Nanobody recognition of a Gilliamella phage tail protein

A lone lysine stands out from a largely hydrophobic patch on the target, a phage tail protein from Gilliamella, or possibly one domain of it. The binder is a nanobody. All structures and binding effects here are computed rather than measured, and may be mistaken.

Target: MNQTYYTVLTQKGVALLDNAISLGIPLKITQMAVGDGNGNITKPDATQTKLVNEVRRAAIDTLFVDNENPCQIIAEQVIPETDGGWFIHEIGLFDDENNLIAVGNYPATYKPNCLEDSSRTQVIRM

Starting nanobody: QVQLVESGGGLVQTGDSLRLSCAASGRTRSINAMGWFRQAPGKERELVAAISLFGGSTYYADFAKGRFTISRDNAKNMLYLRMSSLKPEDTAVYYCAASIYIGVLLPEEDYQYWGQGTQVTVSS

Numbering runs sequentially along each chain, without an antibody scheme. At the outset, the nanobody's CDR3 follows the target loop bearing that lysine, Lys28. CDR2 meets the target's Leu17 and Ile21 on the preceding helix, and CDR1 reaches its strand residue Phe64. Every substitution is made in the nanobody, on the incumbent, meaning the best design so far.

Mutant 1. In S30L+D110Y, the binder gives up CDR1 Ser30, which grazes the target's Leu63 and Phe64, and CDR3 Asp110, which forms a salt bridge with Lys28. Benchmarked against the incumbent, the mutant ranks lower for predicted binding. No reliable pose emerges. Losing the charge pair is a plausible cause, but the two substitutions cannot be separated.

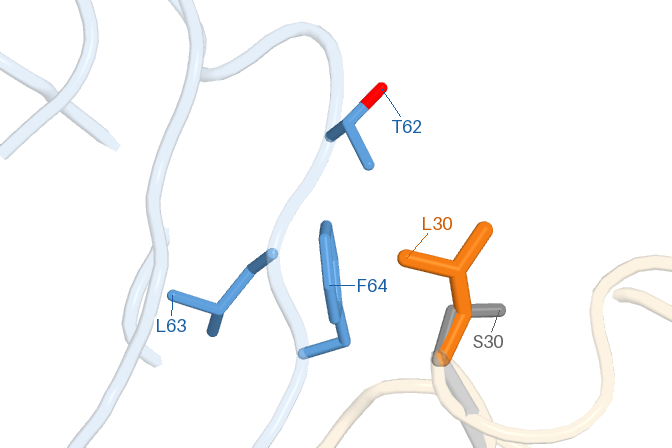
S30L overlaid on the earlier pose near Thr62, Leu63 and Phe64, with the old side chain gray, the new one orange and target residues blue. Dashes in these pictures mark polar contacts in a single prediction; a bond that most other predictions lack is treated as absent in the text.

Mutant 2. F54M+D110Q replaces the same aspartate along with CDR2 Phe54, which lies against the target's Leu17, Ile21, Val65 and Pro70. Predicted binding with this pair worsens. The pose is again uncertain. Methionine lacks the ring's broad, rigid face and glutamine lacks the charge, so either could be responsible.

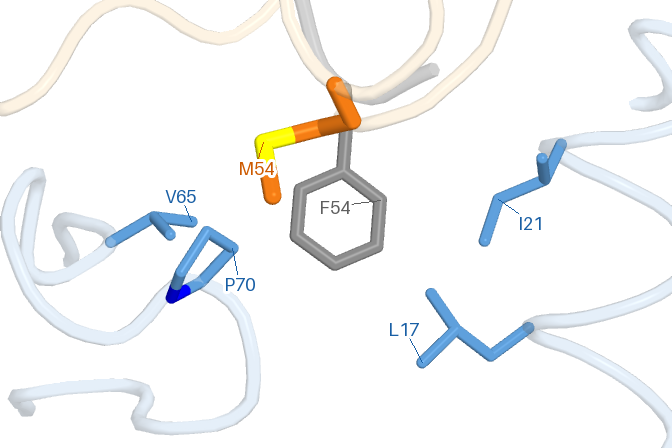
F54M overlaid on the earlier pose near target Leu17, Ile21, Val65 and Pro70.

Mutant 3. S30N+N32L alters two CDR1 residues with only glancing contacts, Ser30 at the target's Leu63 and Phe64, and Asn32 at Val65. Modelled binding of the target improves, and this mutant becomes the incumbent. Leu32 settles against Leu63 and Phe64, a natural match of nonpolar groups, while Asn30 remains peripheral. The pose also shifts: binder Arg29 pairs with target Glu76, and Val104 and Leu105 lose their backbone hydrogen bonds to target Gly24. The leucine is the likelier contributor, though it is not tested alone.

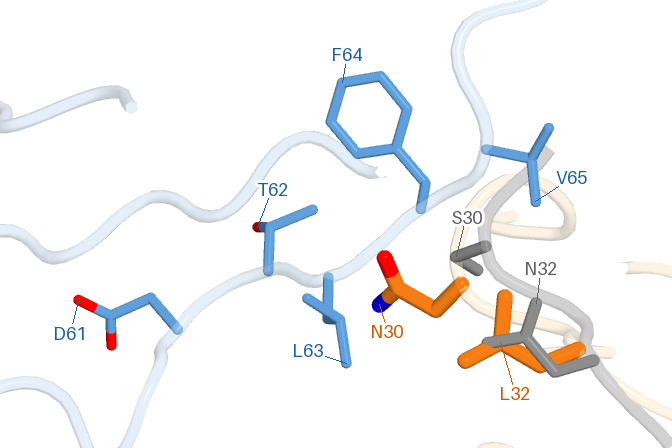
S30N+N32L beside target residues Asp61 through Val65.

Mutant 4. N30H+L53G changes Asn30, which skims the target from Asp61 to Phe64, and CDR2 Leu53, which brushes Val65. Where these substitutions are made, predicted affinity drops steeply. The complex cannot be placed with confidence, and such light contacts do not explain the loss. Glycine may loosen CDR2, or the histidine ring may fit poorly.

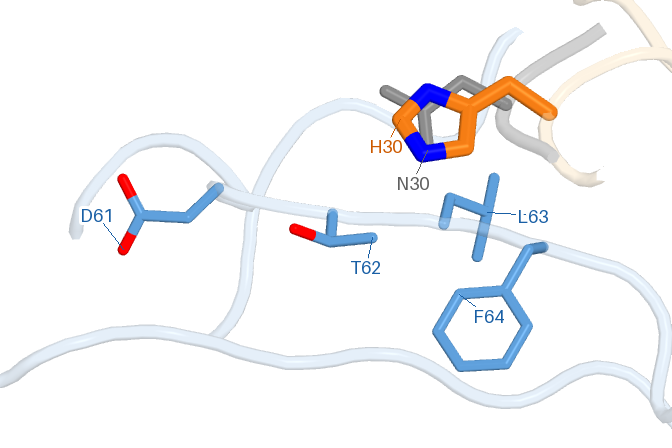
N30H beside target Asp61, Thr62, Leu63 and Phe64.

Mutant 5. T58S+Y101H involves CDR2 Thr58, which has no lasting target contact, and CDR3 Tyr101, which rests against the target's Lys28. The computed effect on binding is a probable impairment. His101 still meets the lysine, and Ser58 stays clear of the target. A smaller, more polar ring may cover the lysine's aliphatic stem less well, although an indirect effect of Ser58 remains possible.

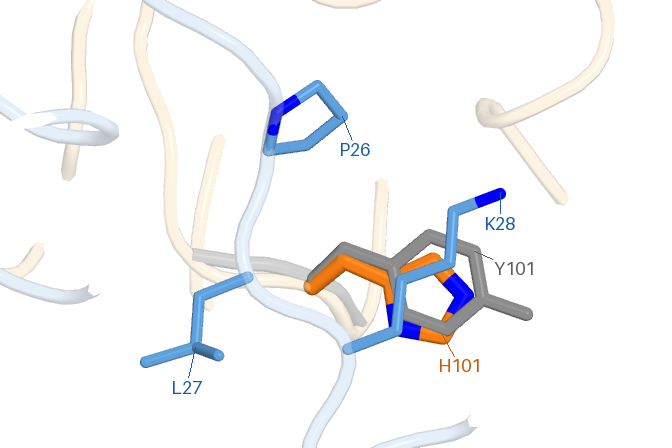
Y101H beside target Pro26, Leu27 and Lys28.

Mutant 6. D110Y, now on its own, removes the aspartate paired with the target's Lys28. The model indicates impaired binding. Tyr110 lies against Pro26 and Lys28, and other contacts appear, but the binder's Tyr59, Val104 and Leu105 all leave target Leu23. The added surface apparently does not repay these losses and the broken salt bridge, which agrees with both earlier mutants lacking Asp110.

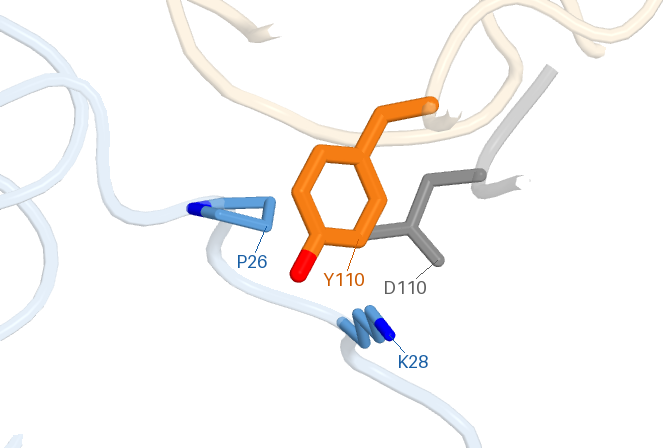
D110Y beside target Pro26 and Lys28.

Mutant 7. Y101T puts a short, branched side chain in place of the ring lying along the target's Lys28. Against the incumbent, it ranks far lower for predicted binding. No dependable pose is found. This single substitution shows that Tyr101 matters to the prediction, perhaps because its ring both covers the lysine and supports CDR3.

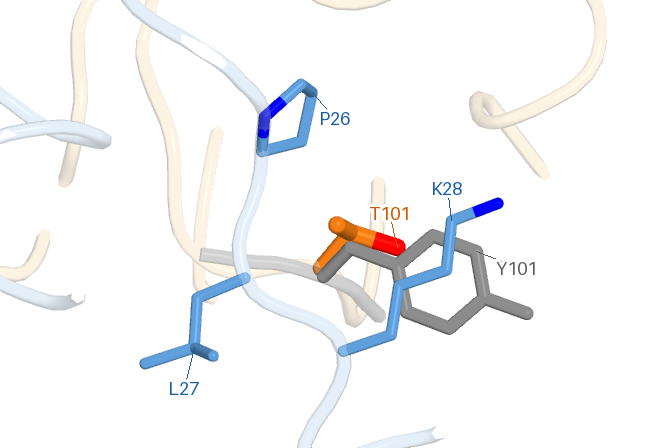
Y101T beside target Pro26, Leu27 and Lys28.

Mutant 8. S57D+V104I changes CDR2 Ser57, at the fringe of the target's Ile21, and CDR3 Val104, which contacts Leu23. Predicted binding worsens sharply. The model settles on no trustworthy arrangement. A carboxylate beside the hydrophobic helix could be costly to desolvate, and isoleucine could crowd the helix end, but neither effect is isolated.

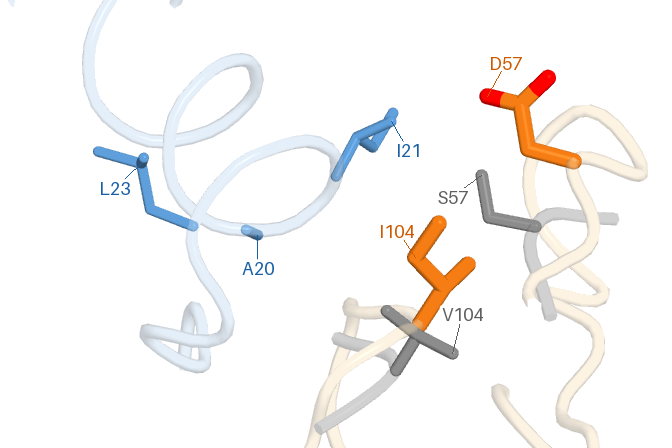
S57D+V104I near target Ala20, Ile21 and Leu23.

Mutant 9. Y101I+I102V replaces the tyrosine at Lys28 and shortens its neighbor. Ile102 nestles among the target's Leu17, Leu27, Ile29 and Ile73, and shares a backbone hydrogen bond with Leu27. Computed binding of the target deteriorates greatly, leaving no credible pose. Valine may underfill this hydrophobic pocket, yet the result with Y101T suggests that losing the ring could be enough.

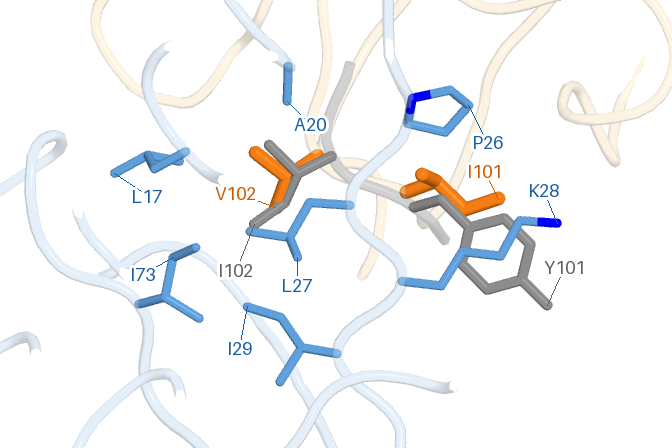
Y101I+I102V among target Leu17, Ala20, Pro26 through Ile29, and Ile73.

Mutant 10. L106R exchanges a CDR3 leucine that leans on the target's Pro26. With this substitution, predicted affinity climbs, and the mutant becomes the incumbent. Arg106 hydrogen-bonds to the backbone of Ser22 and lies against Leu23. Carbonyls exposed at a helix end are good partners for a guanidinium group, which probably explains the gain. Contacts also adjust elsewhere: binder Tyr101 gains Pro26, while the Arg29 salt bridge to target Glu76 disappears.

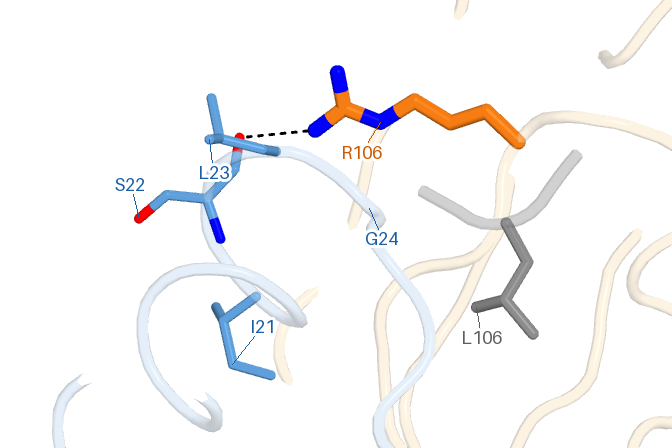
L106R near target Ile21 through Gly24, with the earlier binder overlaid on the mutant's pose.

Mutant 11. L32G+L53F strips the side chain that meets the target's Leu63 and Phe64, and enlarges one that only grazes Val65 and Pro70. The modelled effect on the target is probably weaker binding. Phe53 makes firmer contact with Val65, but Gly32 has no steady partner, and binder Ile102 loses its packing against target Leu27. The result is consistent with a useful role for Leu32, without excluding harm from Phe53.

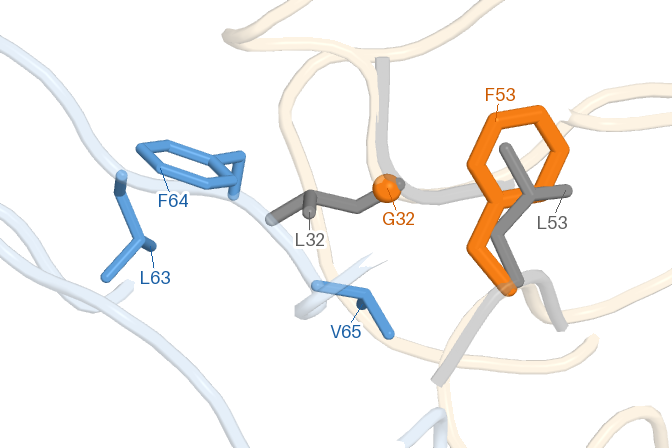
L32G+L53F beside target Leu63, Phe64 and Val65.

Mutant 12. V104F enlarges a valine that now sits against the target's Ile21 and makes a backbone hydrogen bond with Ala20. The model reports severely impaired binding. Phe104 keeps that bond and spreads from Ile21 to Gly24, but binder Arg106 loses its hydrogen bond to Ser22 and Asp110 leaves Pro26. Although Arg29 regains Glu76, the ring seems to win its extra surface by displacing more valuable CDR3 interactions.

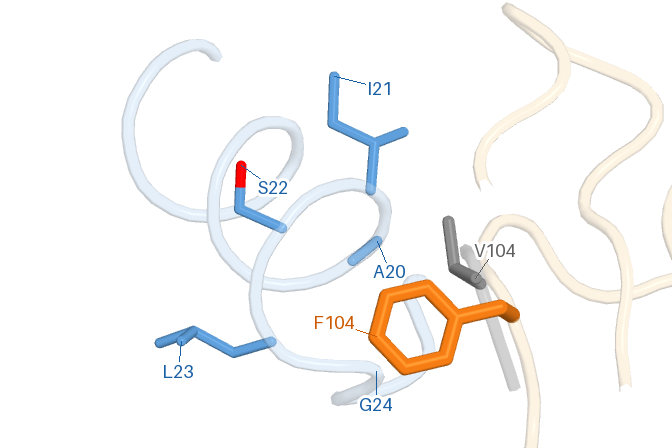
V104F beside target Ala20 through Gly24.

Mutant 13. G55M adds a side chain to a CDR2 glycine whose backbone hydrogen-bonds to the target's Pro70. Benchmarked against the incumbent, it ranks about equally for predicted binding and is not carried forward. Met55 preserves the bond and reaches Cys71. The position evidently has room for a long side chain, but this added contact brings no clear benefit.

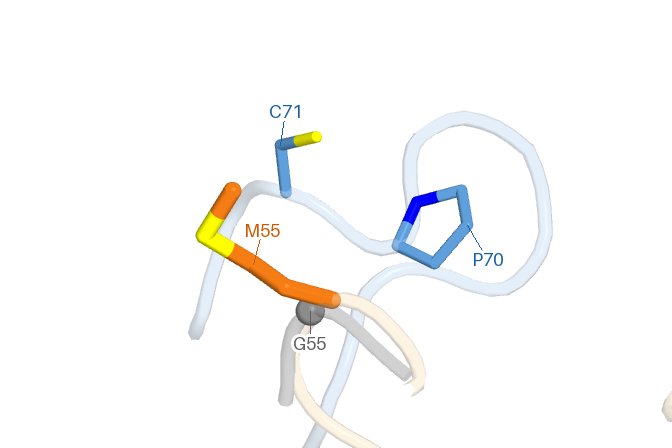
G55M beside target Pro70 and Cys71.

Mutant 14. F54Y+G55R changes that glycine together with Phe54, which at this stage contacts the target's Leu17, Cys71, Gln72 and Ile73. Predicted binding improves, making this mutant the incumbent. Tyr54 keeps the aromatic face and trades Gln72 for Ile21, while Arg55 retains the Pro70 backbone bond and touches Cys71. Methionine made the same contacts at position 55 without a gain, so the repositioned ring or the arginine's charge may be responsible. Neither is tested alone.

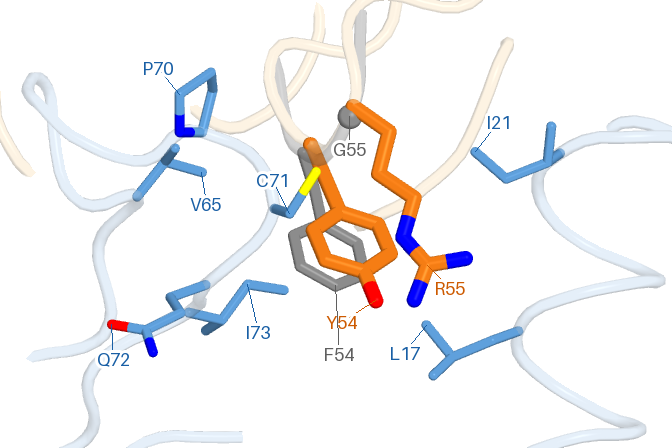
F54Y+G55R among target Leu17, Ile21, Val65 and Pro70 through Ile73.

Mutant 15. V104S makes the valine beside the target's Ala20 and Ile21 smaller and polar. With it, predicted affinity slips. Ser104 keeps the Ala20 bond and adds one to the backbone of Ile21, but gives up nonpolar packing there. Binder Arg29 also comes close to the like-charged target Arg125. Together with V104F, this suggests that the position prefers a compact hydrophobic side chain.

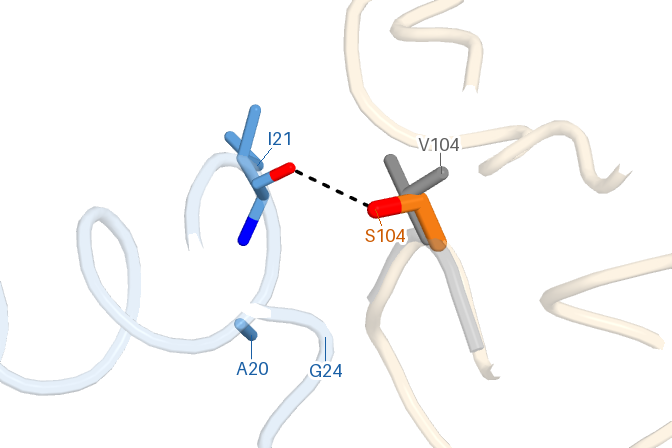
V104S beside target Ala20, Ile21 and Gly24.

The best design overall is mutant 14, carrying S30N+N32L+F54Y+G55R+L106R. Its predicted binding is far better than that of the starting nanobody, and its interface is modelled with confidence.

Final nanobody: QVQLVESGGGLVQTGDSLRLSCAASGRTRNILAMGWFRQAPGKERELVAAISLYRGSTYYADFAKGRFTISRDNAKNMLYLRMSSLKPEDTAVYYCAASIYIGVLRPEEDYQYWGQGTQVTVSS

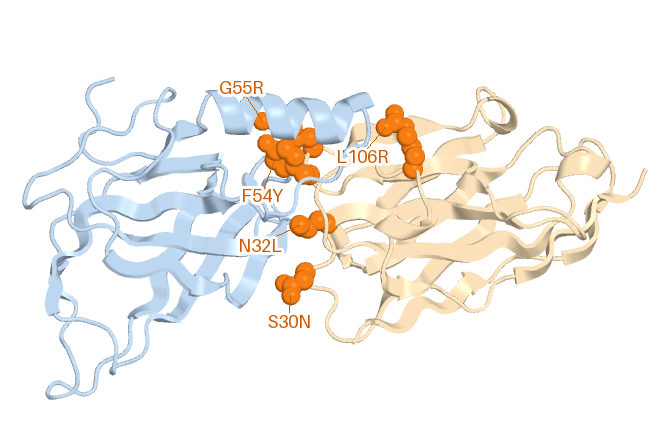
The whole final complex, with the target pale blue, the binder pale orange and side chains that differ from the start as orange spheres.

The predictions favor a binder that covers this target's hydrophobic patch and hydrogen-bonds to its exposed backbone. In CDR3, that means tyrosine at 101 over the target's Pro26 and Lys28, isoleucine at 102 in the pocket around Leu27, a compact valine at 104 against Ile21, and arginine at 106 reaching the backbone of Ser22 and Leu23. Aspartate at 110 fares better than its tested replacements, although in the final model it lies against Pro26 rather than pairing with Lys28.

In the other loops, the favored combination has leucine at 32 against the target's Leu63 and Phe64, an aromatic residue at 54 among Leu17, Ile21 and Ile73, and a backbone bond from 55 to Pro70, where arginine fits. The clearest things to avoid are loss of the ring at 101 and either a bulky aromatic or a small polar residue at 104. Glycine at 32 or 53 and aspartate at 57 are suspect, but were tried only in pairs. Extra contact is not expected to help when it displaces the interactions around it.